The target, a STAS/SEC14 domain-containing protein from Motiliproteus (possibly a single domain of it), has this sequence: MDAIVAARIEISRRGEMLHALMTGRVCPTSIRLAFLDIASCCLEHNIGRLLLEDRSSFRGSAQLKPQDVFELSLCFSEWFRGRQVAYVCRETDFDLGLGVMTCKANGLNIECFGSYDQGLSWLLHAHSQPPLSELGPELLVDRQLVS

The starting binder is a 76-residue minibinder: SDEPVTAEELREQLDALEKLIRVLHAKGQRTQAVTDRFLARVQALKDEVAAAGDDPAALERIRDKLNQVLKDYDRQ

Modelled complex:
């Protein structure tokens, strides 16, 4: 494990949706901690819809191996079971694609999008919720993860 | 992403995709016809990796093809 890879998460609530923004450099430990923090927020606030905006990177030696992607995806599927997840990442690589498909195979209602607006549209489609712009965000978590 | 792709990395990814394809077939989420078609595409890319050696341009083209195979498979 690398000594320190700074990852930051910011989680806010907009009505019946959480928006989680992940930035910075991640390693296997820090990305697990970020996902656990997000899942805890979903449980604490009884939120069924998540927009997870991933702007982090695994660059360098911290990159996950495919087996680690499978294992993380299994955990992710269990942590977010029963929720609708829009995973937003501008650069879809193999690991993300493998992970999202693995989550879908395990029954998670998840899709990957290239933009915030696409993910948001998908989360709100066919729902009778007020427009999110009227609800205003409520910041719940803003922290740097050190592992 | 911005690091040069290696043949070893591509082989690991192709093996992982093959496992996923077989798992989804075993779970009944994909037909035998789809499974056979995509296993053939994976094998073709494995053959391309073996032929590419350390050629960075060839390996990048294979990476692009692999990403497309995954996207196509997701649409099944």
């Amino acid at each position: 494990m690398d000594a320190i890879v700074a990852a930051r998460i910011e989680i806010s609530r907009r009505g019946e949706m959480l928006h989680a923004l992940m930035t910075g450099r991640v390693c296997p430990t820090s990305i697990r901690l970020a996902f656990l923090d997000i899942a805890s927020c979903c449980l604490e606030h009884n939120i069924g819809r998540l927009l997870l905006e991933d702007r982090s990177s695994f660059r360098g030696s911290a990159q996950l191996k495919p087996q680690d992607v499978f294992e993380l995806s299994l955990c992710f599927s269990e942590w977010f079971r029963g929720r609708q997840v829009a995973y937003v990442c501008r650069e879809t690589d193999f690991d993300l694609g493998l992970g999202v498909m693995t989550c879908k195979a395990n029954g998670l209602n998840i899709e990957c999008f290239g933009s915030y607006d696409q993910g948001l549209s998908w989360l709100l489609h066919a729902h009778s919720q007020p427009p999110l712009s009227e609800l205003g965000p409520e910041l719940l978590v803003d922290r740097q993860l050190v592992s | 992403s911005d690091e040069p792709v290696t043949a070893e990395e591509l082989r690991e990814q192709l093996d992982a995709l093959e496992k996923l394809i077989r798992v989804l077939h075993a779970k009944g989420q994909r037909t035998q016809a789809v499974t056979d078609r995509f296993l053939a595409r994976v094998q073709a890319l494995k053959d391309e990796v073996a032929a590419a050696g350390d050629d960075p341009a060839a390996l990048e083209r294979i990476r692009d093809k692999l990403n497309q195979v995954l996207k196509d498979y997701d649409r099944q």

The site is largely helical. Target Pro66, Phe70, Phe94, Gly97, Leu98, Met101 and Ala105 form a nonpolar surface, bordered by target Lys65 and Lys104, and the binder meets it mainly with helices 1 and 3. All structures here, and all gains, losses and ties in binding, are computed rather than measured. Each variant places mutations in the running best, initially the starting binder, and is compared with it.

## Variant 1

Problem. Binder Ser1 has no steady target contact, while Gln29, in a loop, hydrogen-bonds to the backbone of target Ala105. Is it true that S1H with Q29I would leave predicted binding unaffected?

Solution. No, predicted binding drops, and the variant cannot be placed confidently on the target. Isoleucine's side chain cannot hydrogen-bond, a plausible cause, though the two mutations are not separated.

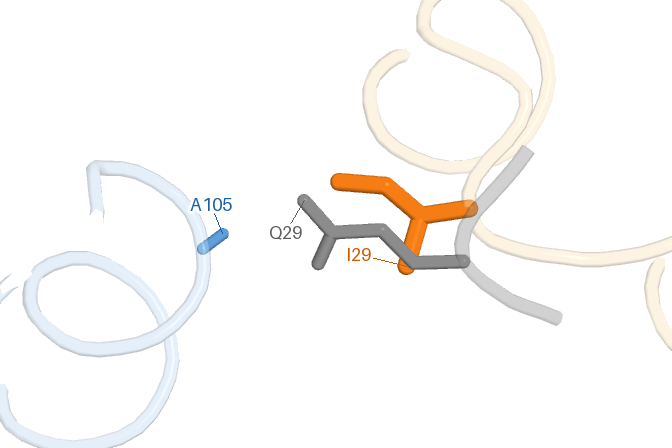
Q29I beside target Ala105, with the old side chain gray, the new one orange and target residues blue. Here and below, any dashes link polar atoms that lie close in one sampled model; the discussion ignores those that don't recur across predictions.

## Variant 2

Problem. Consider Q29H alone, again replacing the hydrogen-bond partner of target Ala105. Does it raise, lower or preserve predicted binding?

Solution. It lowers it, and the binding pose becomes uncertain. Histidine can donate a hydrogen bond, but its ring may lack glutamine's reach and flexibility.

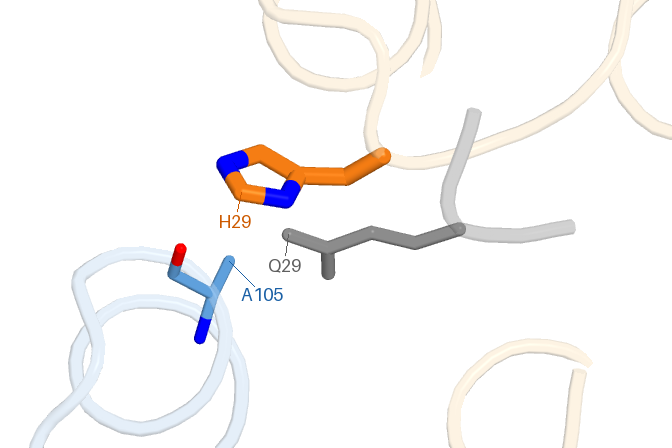
Q29H beside target Ala105.

## Variant 3

Problem. Binder Gln13, in helix 1, rests against target Phe94. Evaluate Q13M: is the predicted binder better, worse or equivalent?

Solution. Equivalent. Met13 also rests against target Phe94, suggesting that another flexible, unbranched chain can do glutamine's job. The mutation is not kept.

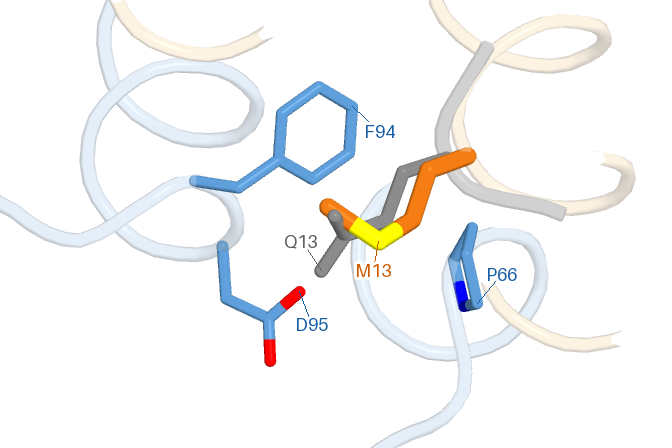
Q13M with target Pro66, Phe94 and Asp95.

## Variant 4

Problem. Binder Asp2 has no lasting target contact. Glu12, in helix 1, forms a salt bridge with target Lys65 and touches target Pro66. Would you expect D2L with E12P to loosen the binder's hold?

Solution. No, the predicted hold is about the same, and neither mutation is kept. Leu2 finds no steady partner, and Pro12 touches target Pro66 but loses the salt bridge. That bridge may contribute little, unless something in the pair offsets its loss.

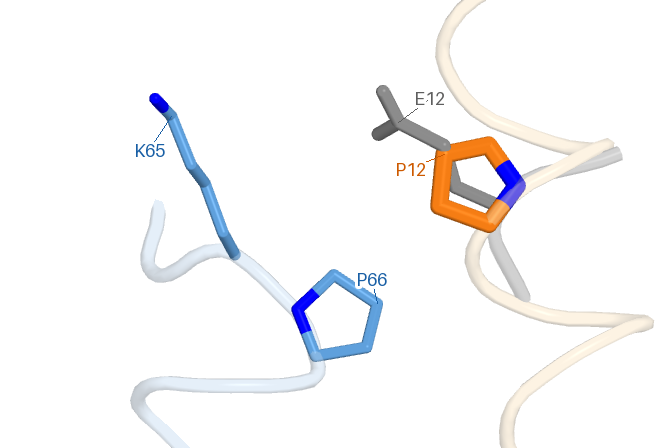
E12P with target Lys65 and Pro66.

## Variant 5

Problem. Binder Asp2 lies in the N-terminal loop, without a steady target partner. Is it true that D2E would leave predicted binding unaffected?

Solution. Yes, essentially. Glu2 keeps the charge and likewise makes no lasting contact, so the extra length probably has nothing to act on. Asp2 stays.

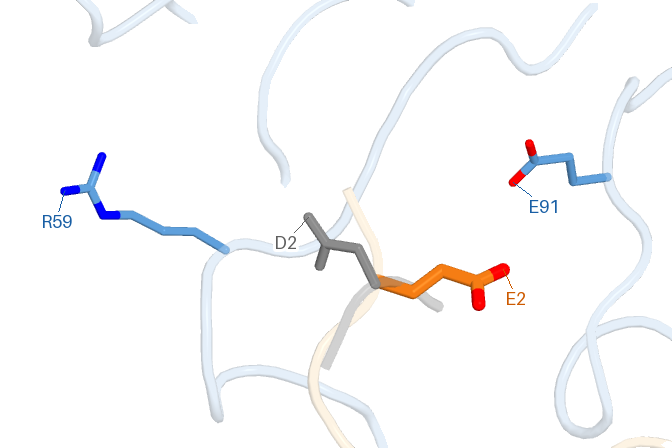
D2E with target Arg59 and Glu91.

## Variant 6

Problem. Binder Lys27, in helix 1, only grazes target Ala105 and Asn106. Consider K27Y. Does it raise, lower or preserve predicted binding?

Solution. It lowers it, leaving no reliable pose. Such faint original contacts do not explain the loss, though a stiff ring may fit this edge less easily than lysine.

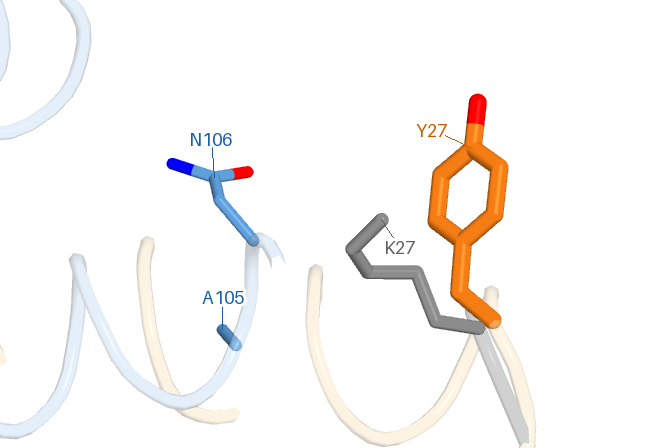
K27Y overlaid on the earlier design's pose, with target Ala105 and Asn106.

## Variant 7

Problem. In binder helix 1, Gln13 touches target Phe94 and Leu24 touches target Ala105. Evaluate Q13I with L24V: better, worse or equivalent in prediction?

Solution. Worse, and its placement is uncertain. Both new side chains branch next to the backbone, which suits helices less well, and valine may fall short of target Ala105. Either mutation could be responsible.

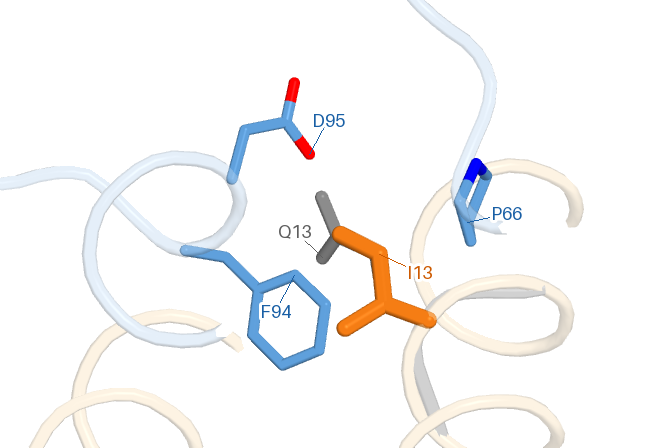
Q13I overlaid on the earlier design's pose, with target Pro66, Phe94 and Asp95.

## Variant 8

Problem. Also in helix 1, binder Glu9 brushes target Gln63, and Ala16 sits against target Pro66 and Phe70. Would you expect E9P with A16F to loosen the hold?

Solution. No, the predicted hold tightens greatly, and this variant becomes the running best. Pro9 has no steady target contact, whereas Phe16 reaches target Pro66, Gln67, Phe70 and Leu98. The ring plausibly fills space that alanine leaves empty, although neither mutation is tried alone.

Other contacts shift too. Binder Asn67 now touches target Asp93 and hydrogen-bonds to the backbone of target Phe94. Binder Leu70 gains contact with target Leu98 as binder Leu20 loses it, and binder Glu12 leaves target Pro66.

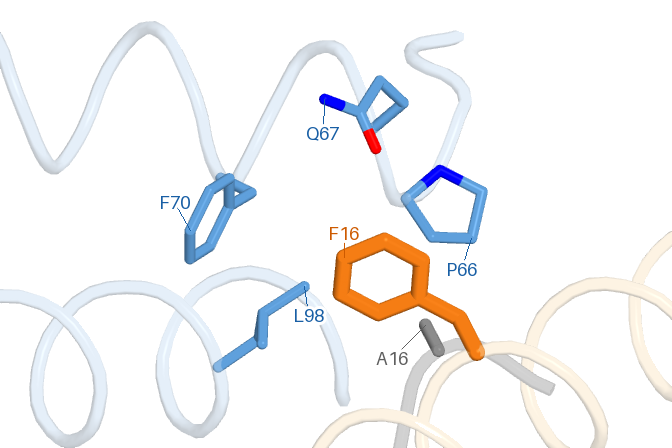
A16F with target Pro66, Gln67, Phe70 and Leu98.

## Variant 9

Problem. In helix 3, binder Asn67 contacts target Asp93 and the Phe94 backbone, while Leu70 nestles among target Phe94, Gly97, Leu98 and Met101. Is it true that N67D with L70F would leave predicted binding unaffected?

Solution. No, predicted binding falls sharply, with no dependable pose. Aspartate loses asparagine's hydrogen-bond donor and could repel target Asp93, while phenylalanine may crowd a snug spot. Their shares of the loss are unknown.

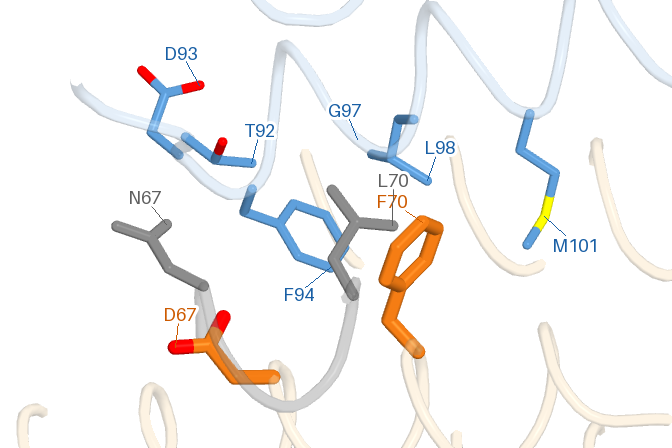
L70F and N67D with target Asp93, Phe94, Gly97, Leu98 and Met101.

## Variant 10

Problem. Consider N67R alone, replacing the amide that touches target Asp93 and bonds to the target Phe94 backbone. Does it raise, lower or preserve predicted binding?

Solution. It lowers it greatly, and the pose is unresolved. Although arginine's charge complements target Asp93, its long chain probably cannot reproduce asparagine's close backbone bond.

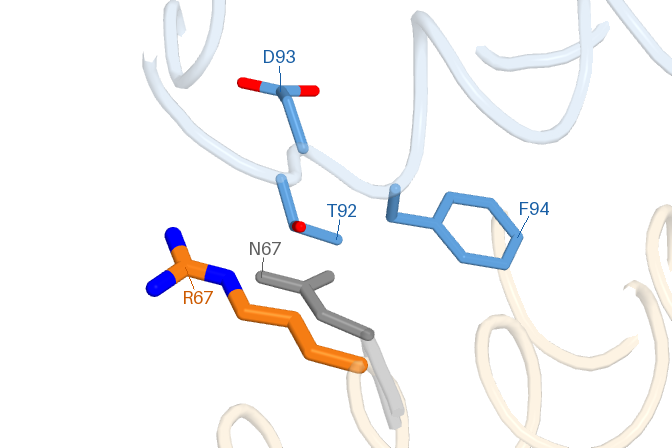
N67R with target Thr92, Asp93 and Phe94.

## Variant 11

Problem. Binder Leu20, within helix 1, lies against target Met101. Evaluate L20P: is the predicted binder better, worse or equivalent?

Solution. Much worse, with no trustworthy placement. Proline lacks the backbone NH that a helix needs, so it probably distorts helix 1 as well as removing leucine's reach.

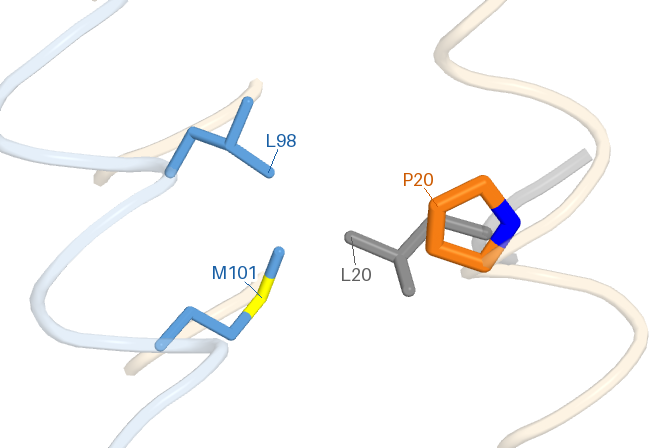
L20P overlaid on the earlier design's pose, with target Leu98 and Met101.

## Variant 12

Problem. Binder Gln13 still leans on target Phe94. Would you expect Q13F to loosen the hold?

Solution. Yes, the predicted hold loosens greatly, and the pose is in doubt. Methionine was tolerated here in the starting binder, so the likelier difficulty is the ring's bulk and rigidity rather than its nonpolar character.

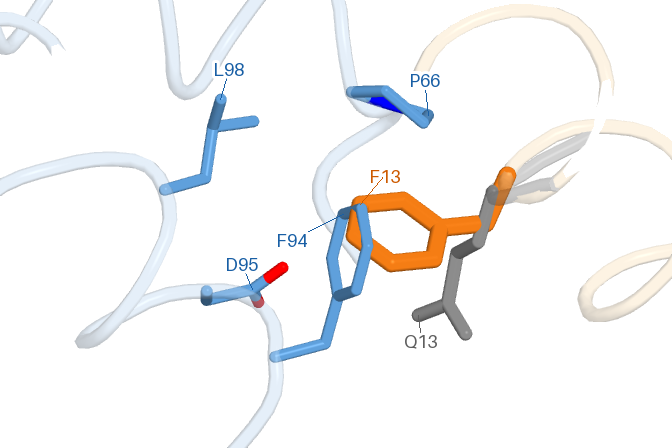
Q13F overlaid on the earlier design's pose, with target Pro66, Phe94, Asp95 and Leu98.

## Variant 13

Problem. Is it true that Q13E, which keeps the shape of the side chain touching target Phe94, would leave predicted binding unaffected?

Solution. No, predicted binding drops. Glu13 still touches target Phe94 but brings a negative charge close to target Asp95. With the shape so similar, repulsion is the likely cause.

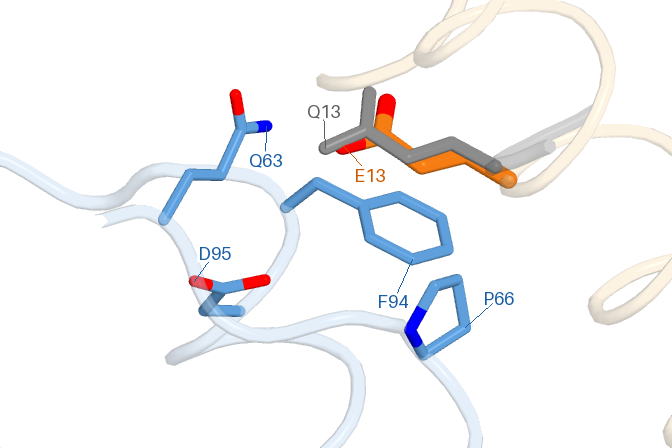
Q13E with target Gln63, Pro66, Phe94 and Asp95.

## Variant 14

Problem. Binder Asp74, in helix 3, touches target Met101 and forms a salt bridge with target Lys104. Consider D74E. Does it raise, lower or preserve predicted binding?

Solution. It lowers it steeply, and no convincing pose emerges. The charge is unchanged, which suggests that length matters: an extra methylene may misplace the carboxylate.

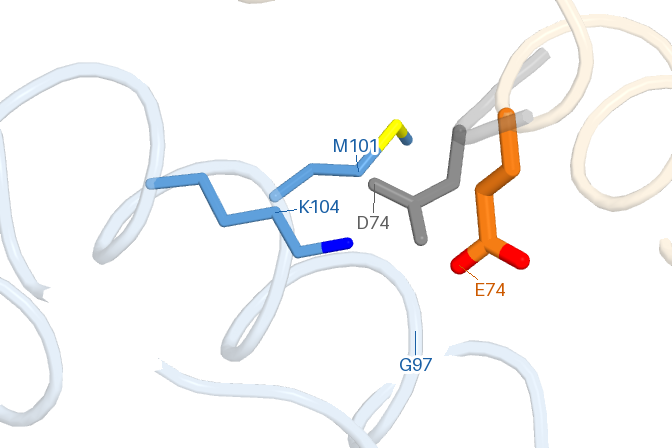
D74E with target Gly97, Met101 and Lys104.

## Variant 15

Problem. Binder Leu20 touches target Met101, while Gln29 rests on target Ala105 and bonds to its backbone. Evaluate L20W with Q29F: better, worse or equivalent in prediction?

Solution. Worse. Trp20 reaches target Phe70, Leu98, Thr102 and Ala105 but loses Met101, and Phe29 only skims target Ala105, without the hydrogen bond. Binder Glu12 regains target Pro66, while binder Leu70 loses target Leu98. The missing bond fits the earlier losses at position 29, but tryptophan may also be too large.

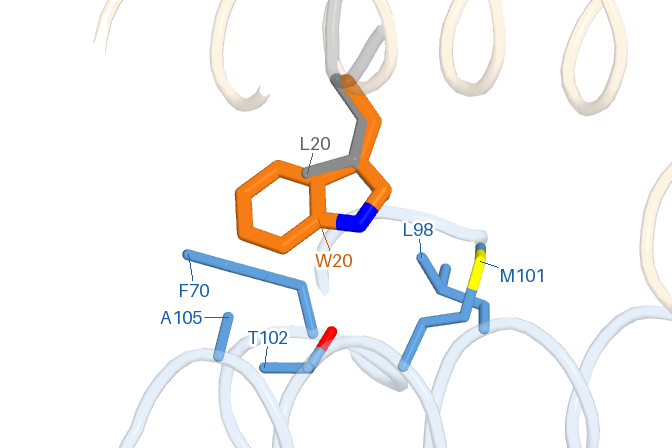
L20W with target Phe70, Leu98, Met101, Thr102 and Ala105.

## Variant 16

Problem. Binder Arg30, in a loop, grazes target Met101. Asp74 touches that same methionine and pairs with target Lys104. Would you expect R30K with D74Y to loosen the hold?

Solution. Yes, the predicted hold is far looser, and the placement unreliable. Tyrosine cannot form the salt bridge and adds bulk where even glutamate fares badly. It is the likelier cause, though R30K cannot be excluded.

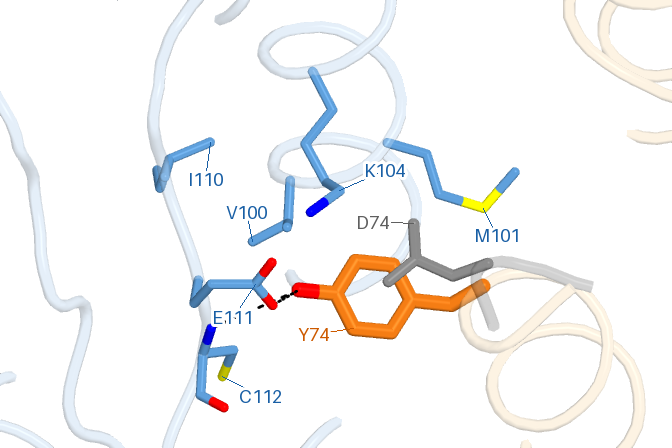
D74Y with target Val100, Met101, Lys104 and Glu111.

## Variant 17

Problem. Binder Lys19, in helix 1, makes no steady target contact. Is it true that K19W would leave predicted binding unaffected?

Solution. No, predicted binding rises, and K19W joins E9P and A16F in the running best. Trp19 lies against target Phe70. About one helical turn from binder Phe16, its broad ring probably extends the nonpolar interface.

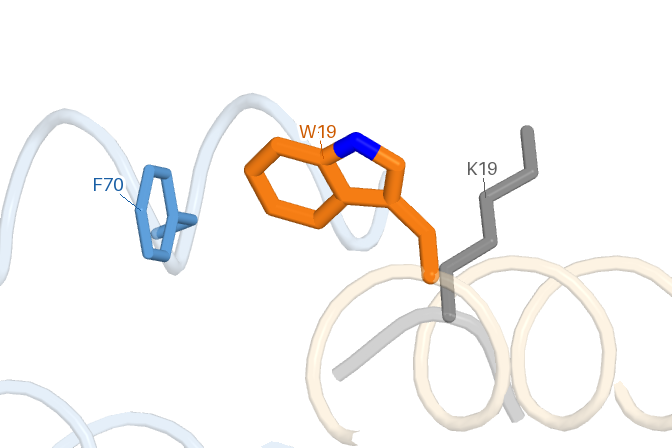
K19W beside target Phe70.

## Variant 18

Problem. Consider L20F, replacing the helix 1 leucine that touches target Met101. Does it raise, lower or preserve predicted binding?

Solution. It raises it, and the mutation is kept. Phe20 retains target Met101 and adds target Phe70, Leu98 and Thr102, apparently filling the space better than leucine. Binder Asp74 now lies near the like charge of target Glu111 and packs less closely with target Lys104, though their salt bridge remains.

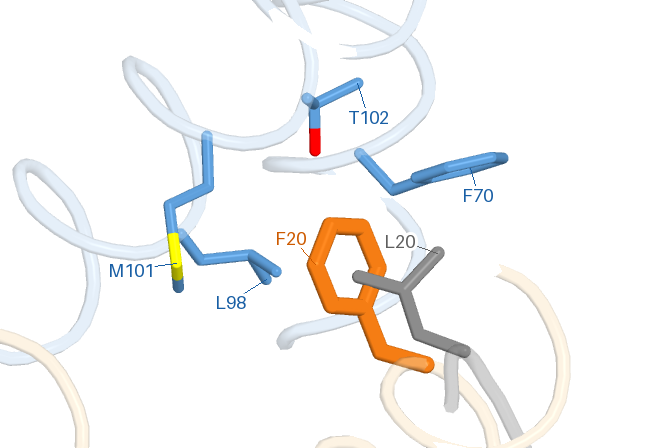
L20F with target Phe70, Leu98, Met101 and Thr102.

## What the target wants

The best design overall carries E9P, A16F, K19W and L20F. It has a confidently modelled interface and is predicted to bind far better than the starting binder.

Its sequence is: SDEPVTAEPLREQLDFLEWFIRVLHAKGQRTQAVTDRFLARVQALKDEVAAAGDDPAALERIRDKLNQVLKDYDRQ

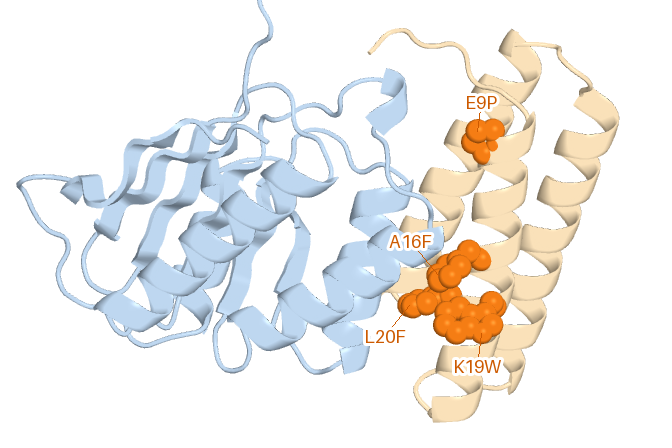
The final complex, with the target pale blue, the binder pale orange and side chains that differ from the start as orange spheres.

The predictions favor an aromatic cluster on binder helix 1, with Phe16, Trp19 and Phe20 all meeting target Phe70 and the phenylalanines also covering target Leu98. The gains at positions 19 and 20 are each shown alone, while Phe16 shares its result with Pro9. On helix 3, binder Leu66, Leu70 and Tyr73 supply nonpolar packing along target Phe94, Gly97 and Met101.

Around this core, the predictions favor polar side chains of particular lengths: binder Gln29 for the target Ala105 backbone, Asn67 for the target Phe94 backbone, and Asp74 for target Lys104. Position 13 suits a neutral, flexible, unbranched chain such as glutamine or methionine. Positions 2 and 12 appear more forgiving.

The predictions argue against proline at binder position 20, negative charge near target Asp95, and longer side chains at binder positions 67 and 74. Aromatic rings help only in the right place: phenylalanine at binder position 13 and tyrosine at 27 both weaken predicted binding.